# An antibody Fv against bacterial methionine–tRNA ligase

The starting design was an antibody Fv that sat across several strands and neighbouring loops of a bacterial methionine–tRNA ligase, whose sequence here may be a single domain of the enzyme. All structures and changes in binding described were predicted by computation, not measured.

Target sequence: MARPIPGVLDVFSIHKKSCLGEVVVSEETETQEGESVESTALISFEDFTKVELRTARVLEVEPHPKADRLWLLKIDGGDEQRQIVAGVRSHYTADELLGKTIIVVWNLQPAKIRGVESRGMLLAVQDGEVVRLMGPDGKVAPGCRVG

Starting design: VH: QVQLQQSGADLVRPGASVKLSCTASGFSMTYQMMHWVKQRPEQGLEWIGRIFADEGDTKYAPKFQDKATLTADTSSNTAYLQLSSLTSEDTAVYYCGRDIFTNSWGQGTTLTVSS VL: DIVMTQSQKLMSTSVGDRVSITCKASQIVNNNVAWYQQKPGQSPKPLIYLAEILDTGVPDRFTGSGSGTDFTLTINNVQSDDLADYFCLQNFKFRLTFGAGTKLELK

Modelled complex:
């Protein structure tokens, strides 16, 4: 059986526990017996409502001090500013990120990513080698509920 | 290299207005939240307000609501603080800055209001 | 407003000492705290952001710690060049608020 290329996997299948706010530079956790994930279990509406998604505006972008593939983003969630770490540095320059409205998993458990605390995770689409951030179809305020 | 260059020291009379400038180089101000801060001698720093340069959206501390007006001109990469009806209480050093991820504070502008 | 309290207004020290300057927020601000150094006649110089990350060019004898409401700036092996005022600030909200400052002076 062919294994995926080492160190490169579908970002949605390996983002658990590897990196918050990172969609392309997540650590791979693949096992020989690894869970069969080809079937997708249904969730209830109540389970979905546990996730708080909101819009946020990117206010500042800085290189991560200890990782050259990561950005530090300061984001405005409307009533609160915070930082997230994002693994989109090979896909977006800082200027391209500044001022963007993105969608953030706001109630994700904080985690340290290469020594910096990240308080949320942006959403992105991976289409082969192409990665694009998710955002609203038009201009909206930061801090809007996404549902 | 990121820099914020503020206008030079100014001496003005009470009752006048003044417009202080803050020009960015090394980054675009267009999508930035820009802050203005006041520091009087022997006193701490006071937040005046902030502006989103592209939208012109402003927020002010209550004590500056009728004193300060923030504007920005993205084509010149410059933010402005206008102070009106000047009194001796407005004698201070005024700083512009973007958020604290970076060391992007201007050098300060000394304003002296004297009769 | 989020009040940032620096209870120590003045600290006397000697070259080579270790000093700790404290800052307390009136509500939880997570790690959204920065530390600034200011010398007479100069603009504030950033030292630390996100409570513990050194700004570019800041000596590693400066360290920041804390989360939530209680924050500390520690200076190890104090040098004469470190004698200055030190301020904390919070950027949890866009309305920035600052500590009143702690002056570090030589004994």
């Amino acid at each position: 059986m062919a294994r995926p290329i080492p160190g490169v996997l579908d970002v949605f299948s390996i983002h658990k526990k590897s990196c918050l706010g990172e969609v392309v530079v997540s650590e791979e956790t693949e096992t020989q017996e690894g869970e069969s994930v080809e079937s997708t279990a249904l969730i209830s509406f109540e389970d979905f409502t546990k996730v708080e998604l909101r819009t946020a505006r990117v206010l500042e972008v800085e290189p991560h001090p200890k990782a050259d593939r990561l950005w530090l983003l300061k984001i405005d969630g409307g009533d609160e500013q915070r930082q997230i770490v994002a693994g989109v540095r090979s896909h977006y320059t800082a200027d391209e990120l500044l001022g963007k409205t993105i969608i953030v998993v706001w109630n994700l458990q904080p985690a340290k990513i290469r020594g910096v605390e990240s308080r949320g995770m942006l959403l992105a689409v991976q289409d082969g080698e192409v990665v694009r951030l998710m955002g609203p179809d038009g201009k909206v305020a930061p801090g809007c509920r996404v549902g | 290299q990121v820099q914020l260059q503020q206008s030079g020291a100014d001496l003005v009379r009470p009752g006048a207005s003044v417009k202080l400038s803050c020009t960015a180089s090394g980054f675009s101000m267009t999508y930035q939240m820009m802050h203005w801060v006041k520091q009087r001698p022997e006193q701490g720093l006071e937040w005046i307000g902030r502006i989103f340069a592209d939208e012109g959206d402003t927020k002010y501390a209550p004590k500056f609501q009728d004193k300060a007006t923030l504007t920005a001109d993205t084509s010149s990469n410059t933010a402005y603080l206008q102070l009106s009806s000047l009194t001796s209480e407005d004698t201070a050093v005024y700083y512009c800055g973007r958020d604290i991820f970076t060391n992007s504070w201007g050098q300060g502008t000394t304003l002296t209001v004297s009769s | 407003d989020i009040v940032m309290t620096q209870s120590q207004k003045l600290m006397s020290t000697s070259v080579g000492d270790r000093v700790s300057i404290t800052c307390k927020a009136s509500q939880i601000v997570n790690n959204n705290v920065a530390w600034y150094q200011q010398k007479p006649g100069q603009s504030p110089k950033p030292l630390i952001y996100l409570a513990e990350i050194l700004d570019t060019g800041v000596p590693d004898r400066f360290t920041g710690s804390g989360s939530g409401t209680d924050f500390t700036l520690t200076i190890n092996n104090v040098q004469s060049d470190d004698l200055a005022d030190y301020f904390c600030l919070q950027n949890f909200k866009f309305r920035l608020t600052f500590g009143a400052g702690t002056k570090l002076e030589l004994k």

HC and LC mark the binder's heavy and light chains, and residues with neither label belong to the target. Numbering is sequential along each chain and follows no antibody scheme.

HC Met33 and HC Phe52 rested on target Leu59, while HC Asp54 and HC Glu55 formed salt bridges with Arg57. CDR-H3 lay over Glu60, Glu62 and Lys74, with HC Phe101 touching all three. LC Asn91 hydrogen-bonded to Lys74, LC Phe92 paired its backbone with that of Gln81, and CDR-L2 reached Gln83, Lys112 and Val116. Each candidate was made from, and compared with, the best design up to that point, called the parent sequence.

## CDR-H3 and the contacts at Leu98 and Val116

The first candidate was HC Asp99Gln + LC Ile53Thr. HC Asp99 had lain against target Glu60, making a backbone hydrogen bond despite their like charges, and LC Ile53 had touched Val116. Applied to the starting design, the pair was predicted to disfavor binding. No reliable pose emerged, so contacts could not explain the result, although a smaller, more polar threonine may have covered valine less well. The parent sequence was kept.

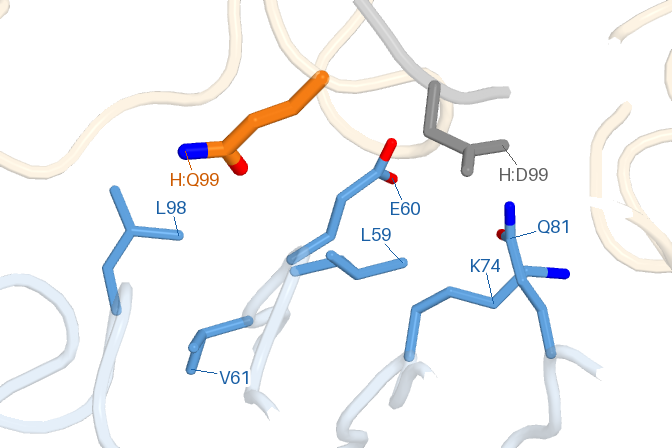
HC Asp99Gln is shown near target Glu60 and Lys74, with the old side chain gray, the new one orange and target residues blue. In every panel, a dashed line is a polar contact in that particular model; only those that persist from model to model count as bonds in the text.

In HC Tyr31Lys + LC Ile53Leu, the tyrosine had rested on target Leu98 and Gly99, and the isoleucine on Val116. This variant was expected to bind the target better and became the parent sequence. HC Lys31 lay along Asp95 and Leu98, where a positive charge on a long aliphatic stem plausibly suited both neighbours, and LC Leu53 kept the Val116 contact. Elsewhere, HC Asp57 replaced HC Asp54 as a partner of target Arg57. HC Arg98 lost its salt bridge to Glu62, HC Asp99 lost its backbone bond, and new like-charge approaches appeared, so the gain had no clear single source.

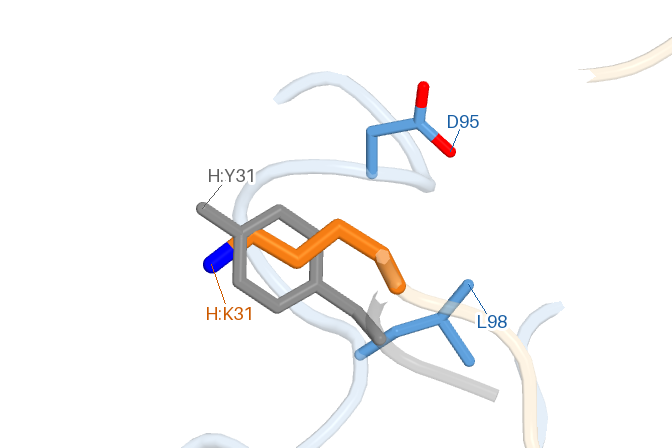
HC Tyr31Lys is shown beside target Asp95 and Leu98, with the old binder laid onto the new pose.

HC Phe101Leu + HC Thr102Ala replaced a ring that had spanned target Glu60, Glu62, Leu73 and Lys74, and a threonine that had hydrogen-bonded to Glu62. The pair was predicted to be neutral for binding and was not carried forward. HC Leu101 kept the backbone bond to Glu60 and still touched Glu60 and Lys74, while HC Ala102 only grazed the surface. The full ring and the hydroxyl seemed dispensable here, perhaps because the backbone stayed anchored.

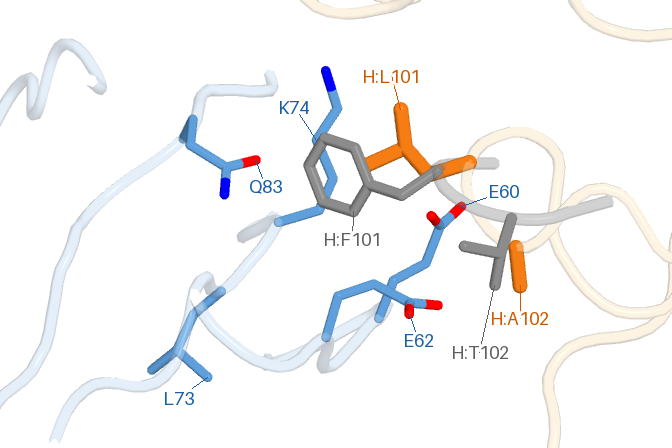
HC Phe101Leu + HC Thr102Ala is shown with target Glu60, Glu62, Leu73 and Lys74.

HC Ile100Leu + HC Phe101Leu altered two residues that had each made a backbone hydrogen bond to target Glu60 and leaned on Glu60 and Lys74. Applied to the parent sequence, it strongly disfavored predicted binding and was dropped. Neither leucine held a consistent contact with the target. Since HC Phe101Leu had been tolerated beside the isoleucine, changing both neighbours together may have unseated the loop.

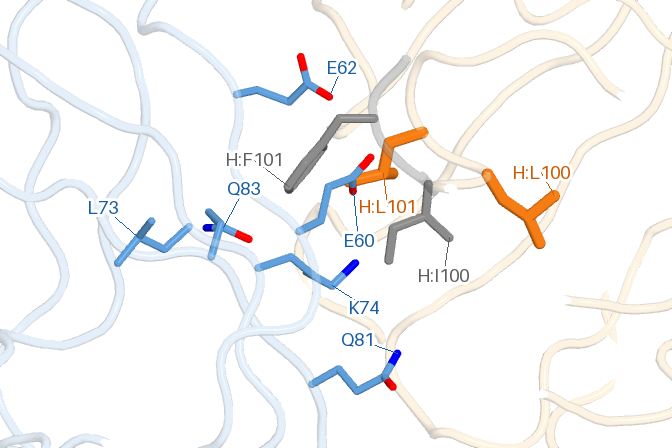
HC Ile100Leu + HC Phe101Leu is shown with target Glu60, Glu62, Lys74 and Gln81.

## The Arg57 patch and the surface around Gln81

Next came HC Phe52Tyr + HC Ile100Leu + LC Asn91His. The phenylalanine had covered target Arg57 and Leu59, the isoleucine had met Glu60 and Lys74, and the asparagine had hydrogen-bonded to Lys74 and Gln81. The variant was expected to bind worse and was set aside. HC Tyr52 added a hydrogen bond to Asp76, but HC Leu100 lost the backbone bond to Glu60, and LC His91 merely brushed Gln81. Those losses probably outweighed the new bond.

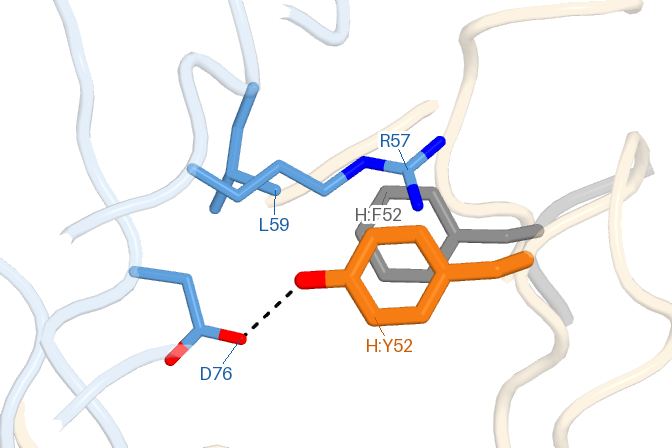
HC Phe52Tyr is shown with target Arg57, Leu59 and Asp76, with the old binder laid onto the new pose.

LC Leu50Asn + LC Phe92Asn put amides in place of a leucine that had touched target Gln83 and a phenylalanine that had lain on Glu80 while pairing with the Gln81 backbone. This was predicted to be highly detrimental to binding, and the parent sequence stood. The candidate could not be placed on the target with confidence. Even polar target residues have aliphatic stretches, which the larger hydrophobic side chains may have covered better.

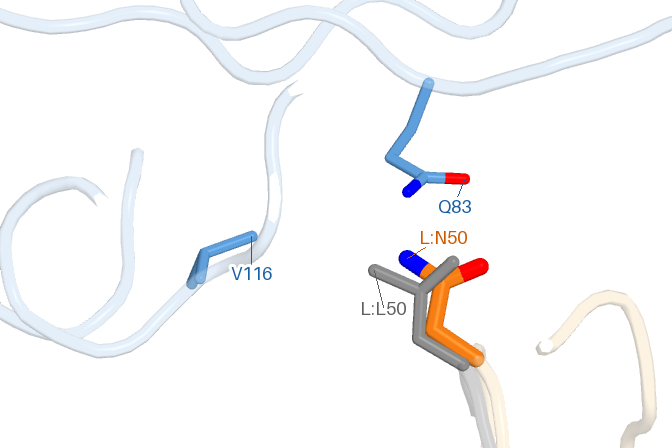
LC Leu50Asn is shown near target Gln83 and Val116, with the variant laid onto the earlier design's pose.

HC Asp57Arg + HC Ile100Lys introduced positive charges where the aspartate had paired with target Arg57 and the isoleucine had contacted Glu60 and Lys74. In the model, the pair disfavored binding, and it was not kept. HC Lys100 formed a salt bridge with Glu62 but lost the backbone bond to Glu60, while HC Arg57 now faced target Arg57. Turning that attraction into repulsion likely contributed to the decline.

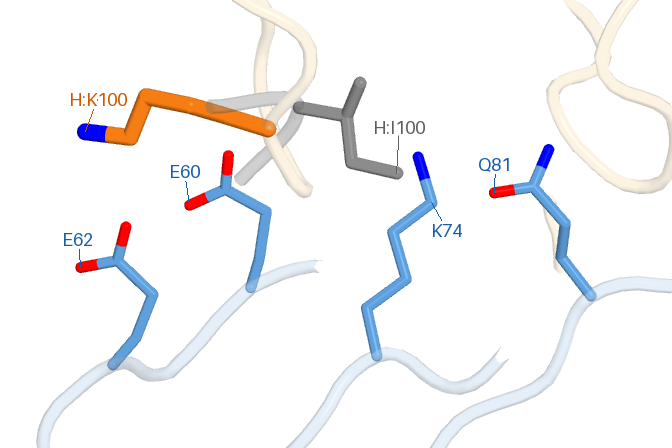
HC Ile100Lys is shown among target Glu60, Glu62, Lys74 and Gln81.

In HC Asp57Tyr + LC Asn30Ser, the aspartate had been bridged to target Arg57 and the asparagine had rested against Arg119. The variant was expected to bind far worse and was discarded. It gave no dependable pose. Removing an acid beside target Arg57 was again a plausible cause, though the serine's share could not be separated.

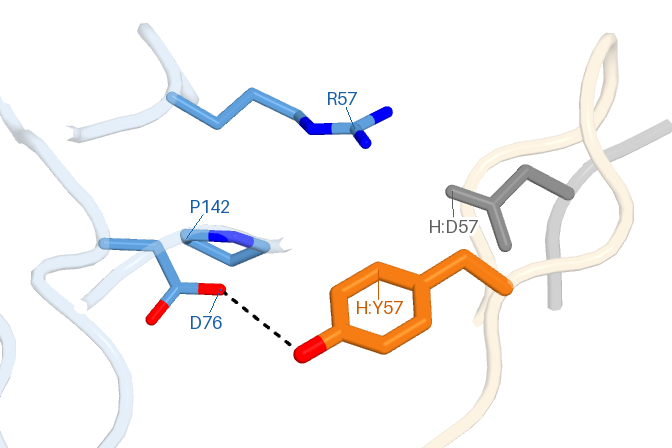
HC Asp57Tyr is shown with target Arg57, Asp76 and Pro142.

HC Ile100Leu + LC Phe92Leu changed the isoleucine on target Glu60 and Lys74 together with the ring on Glu80. The combination was predicted to be very detrimental to binding and was not adopted. HC Leu100 touched only Lys74, having lost the Glu60 backbone bond, whereas LC Leu92 kept both the Glu80 contact and the Gln81 pairing. A looser CDR-H3 and a smaller cover for Glu80 may both have mattered, but the contacts hardly explained so large a drop.

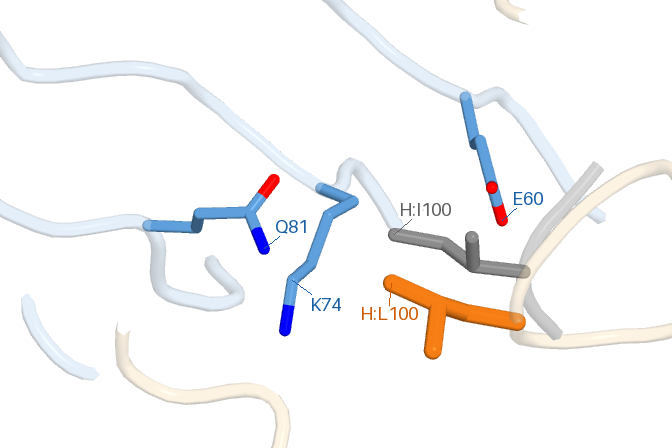
HC Ile100Leu is shown with target Glu60, Lys74 and Gln81.

HC Lys31Ser + LC Phe92Leu shortened the side chain that had lain along target Asp95 and Leu98 and again replaced the ring on Glu80. Applied to the parent sequence, it heavily disfavored computed binding and was left behind. No trustworthy pose was available to inspect. The two candidates sharing LC Phe92Leu suggested that the ring mattered, although neither tested it alone.

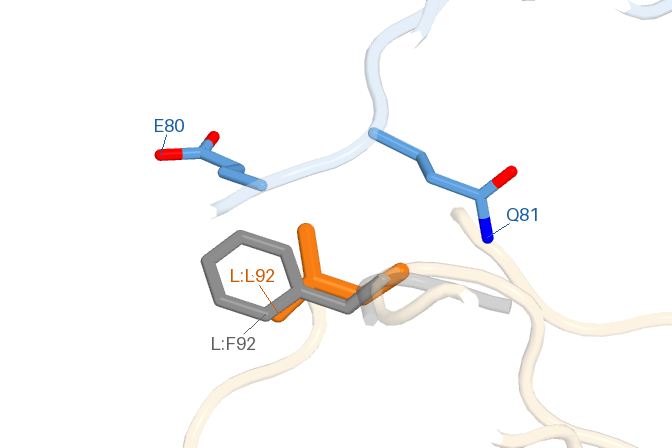
LC Phe92Leu is shown beside target Glu80 and Gln81.

HC Phe52Leu + LC Phe92Ser exchanged two aromatic residues, one from target Arg57 and Leu59 and the other from Glu80. This variant was expected to bind much worse, so the parent sequence remained. Its position on the target was uncertain. A flat ring can stack against arginine while covering a leucine, a role that HC Leu52 may have filled poorly.

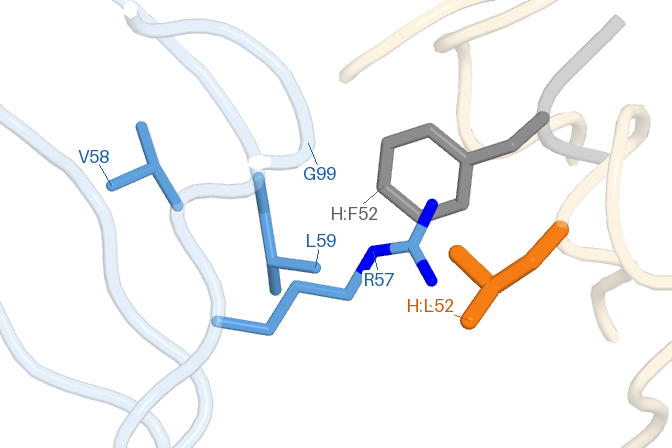
HC Phe52Leu is shown with target Arg57, Val58, Leu59 and Gly99.

In HC Phe52Asn + LC Asn30Tyr + LC Phe94Tyr, the old residues had respectively covered target Arg57 and Leu59, touched Arg119, and skimmed Gln81. The set was predicted to be severely detrimental to binding and was rejected. Again no pose could be trusted. Losing hydrophobic cover on Leu59 was one possible reason, and crowding by a tyrosine near Arg119 another.

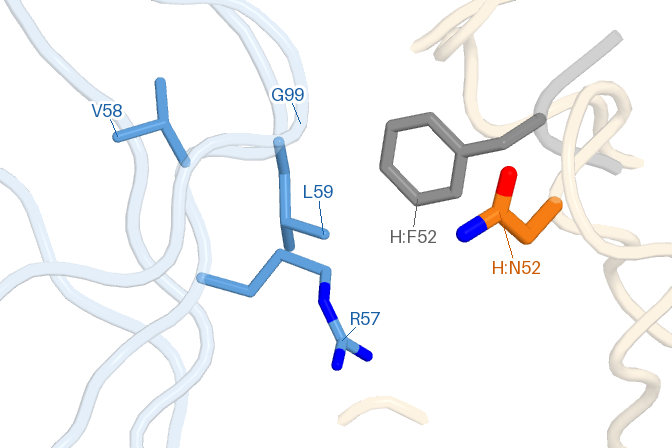
HC Phe52Asn is shown with target Arg57, Val58, Leu59 and Gly99.

## Charged contacts at Lys74, Glu60 and Lys139

HC Ile100Leu + LC Asn91Asp changed two neighbours of target Lys74. The isoleucine had also made a backbone bond to Glu60, and the asparagine had hydrogen-bonded to Lys74 and Gln81. The pair was predicted to favor binding, and this candidate became the parent sequence. LC Asp91 formed a salt bridge with Lys74 and kept the Gln81 backbone bond, while HC Leu100 retained the bond to Glu60. Because HC Ile100Leu had otherwise appeared only in poorer candidates, the aspartate was the likelier contributor, adding charge with little change in shape, though it was never tested alone.

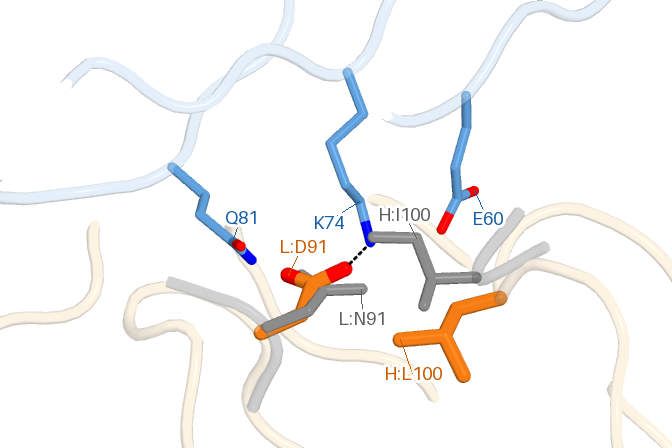
HC Ile100Leu + LC Asn91Asp is shown with target Glu60, Lys74 and Gln81.

In HC Glu55Asp + HC Asp99Gly + LC Asn31Thr, the glutamate had bridged target Arg57 and Lys139, the aspartate had sat close to Glu60 and Glu62, and the asparagine had hydrogen-bonded to Gln83 and Glu117. The variant was expected to bind better, and all three substitutions were kept. HC Asp55 preserved both salt bridges, while HC Gly99 and LC Thr31 made only glancing contact. Relief of repulsion near the target glutamates may have helped. However, HC Asp99Gln had removed the same charge in a poorer candidate, so glycine's size, its flexibility or the accompanying substitutions presumably mattered too.

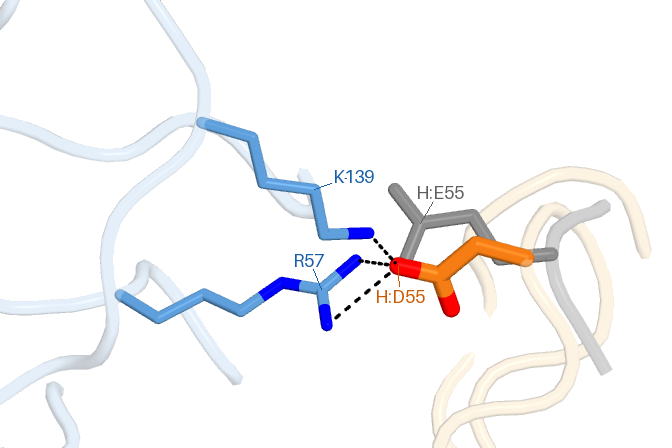
HC Glu55Asp is shown with target Arg57 and Lys139.

## The whole interface

That candidate was the best overall, with a confidently modelled interface and far better predicted binding than the start. It carried HC Tyr31Lys + HC Glu55Asp + HC Asp99Gly + HC Ile100Leu + LC Asn31Thr + LC Ile53Leu + LC Asn91Asp.

Final design: VH: QVQLQQSGADLVRPGASVKLSCTASGFSMTKQMMHWVKQRPEQGLEWIGRIFADDGDTKYAPKFQDKATLTADTSSNTAYLQLSSLTSEDTAVYYCGRGLFTNSWGQGTTLTVSS VL: DIVMTQSQKLMSTSVGDRVSITCKASQIVNTNVAWYQQKPGQSPKPLIYLAELLDTGVPDRFTGSGSGTDFTLTINNVQSDDLADYFCLQDFKFRLTFGAGTKLELK

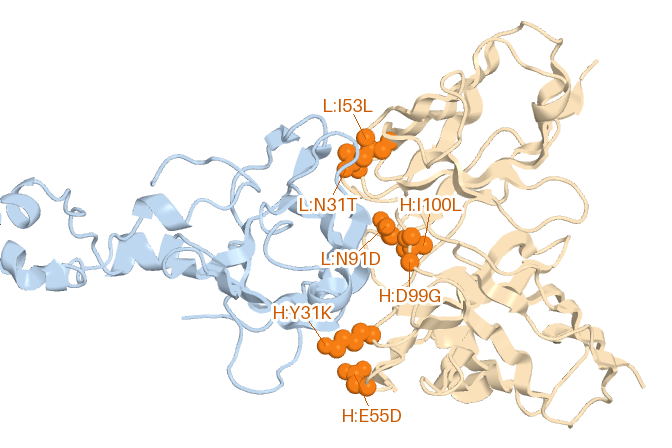
The final complex is shown with the target pale blue, the binder pale orange and side chains that differ from the start as orange spheres.

The predictions favored acids facing the target's basic residues: HC Asp55 and HC Asp57 at the Arg57 and Lys139 patch, and LC Asp91 at Lys74. They favored aromatic rings at HC 52, over Arg57 and Leu59, and at LC 92, over Glu80. The best design also had leucines at LC 50 and LC 53 against Gln83 and Val116, and a long HC Lys31 beside Leu98. Backbone hydrogen bonds from HC 100 and HC 101 to Glu60, and from LC 91 and LC 92 to Gln81, appeared to anchor the loops, with hydrophobic side chains suiting both of those HC positions.

The predictions argued against a positive charge facing target Arg57, smaller replacements for the rings at HC 52 and LC 92, and CDR-H3 combinations that gave up the anchoring bonds to Glu60. More tentatively, they favored glycine over an acid at HC 99. Every candidate combined substitutions, so each single-position preference remained an inference.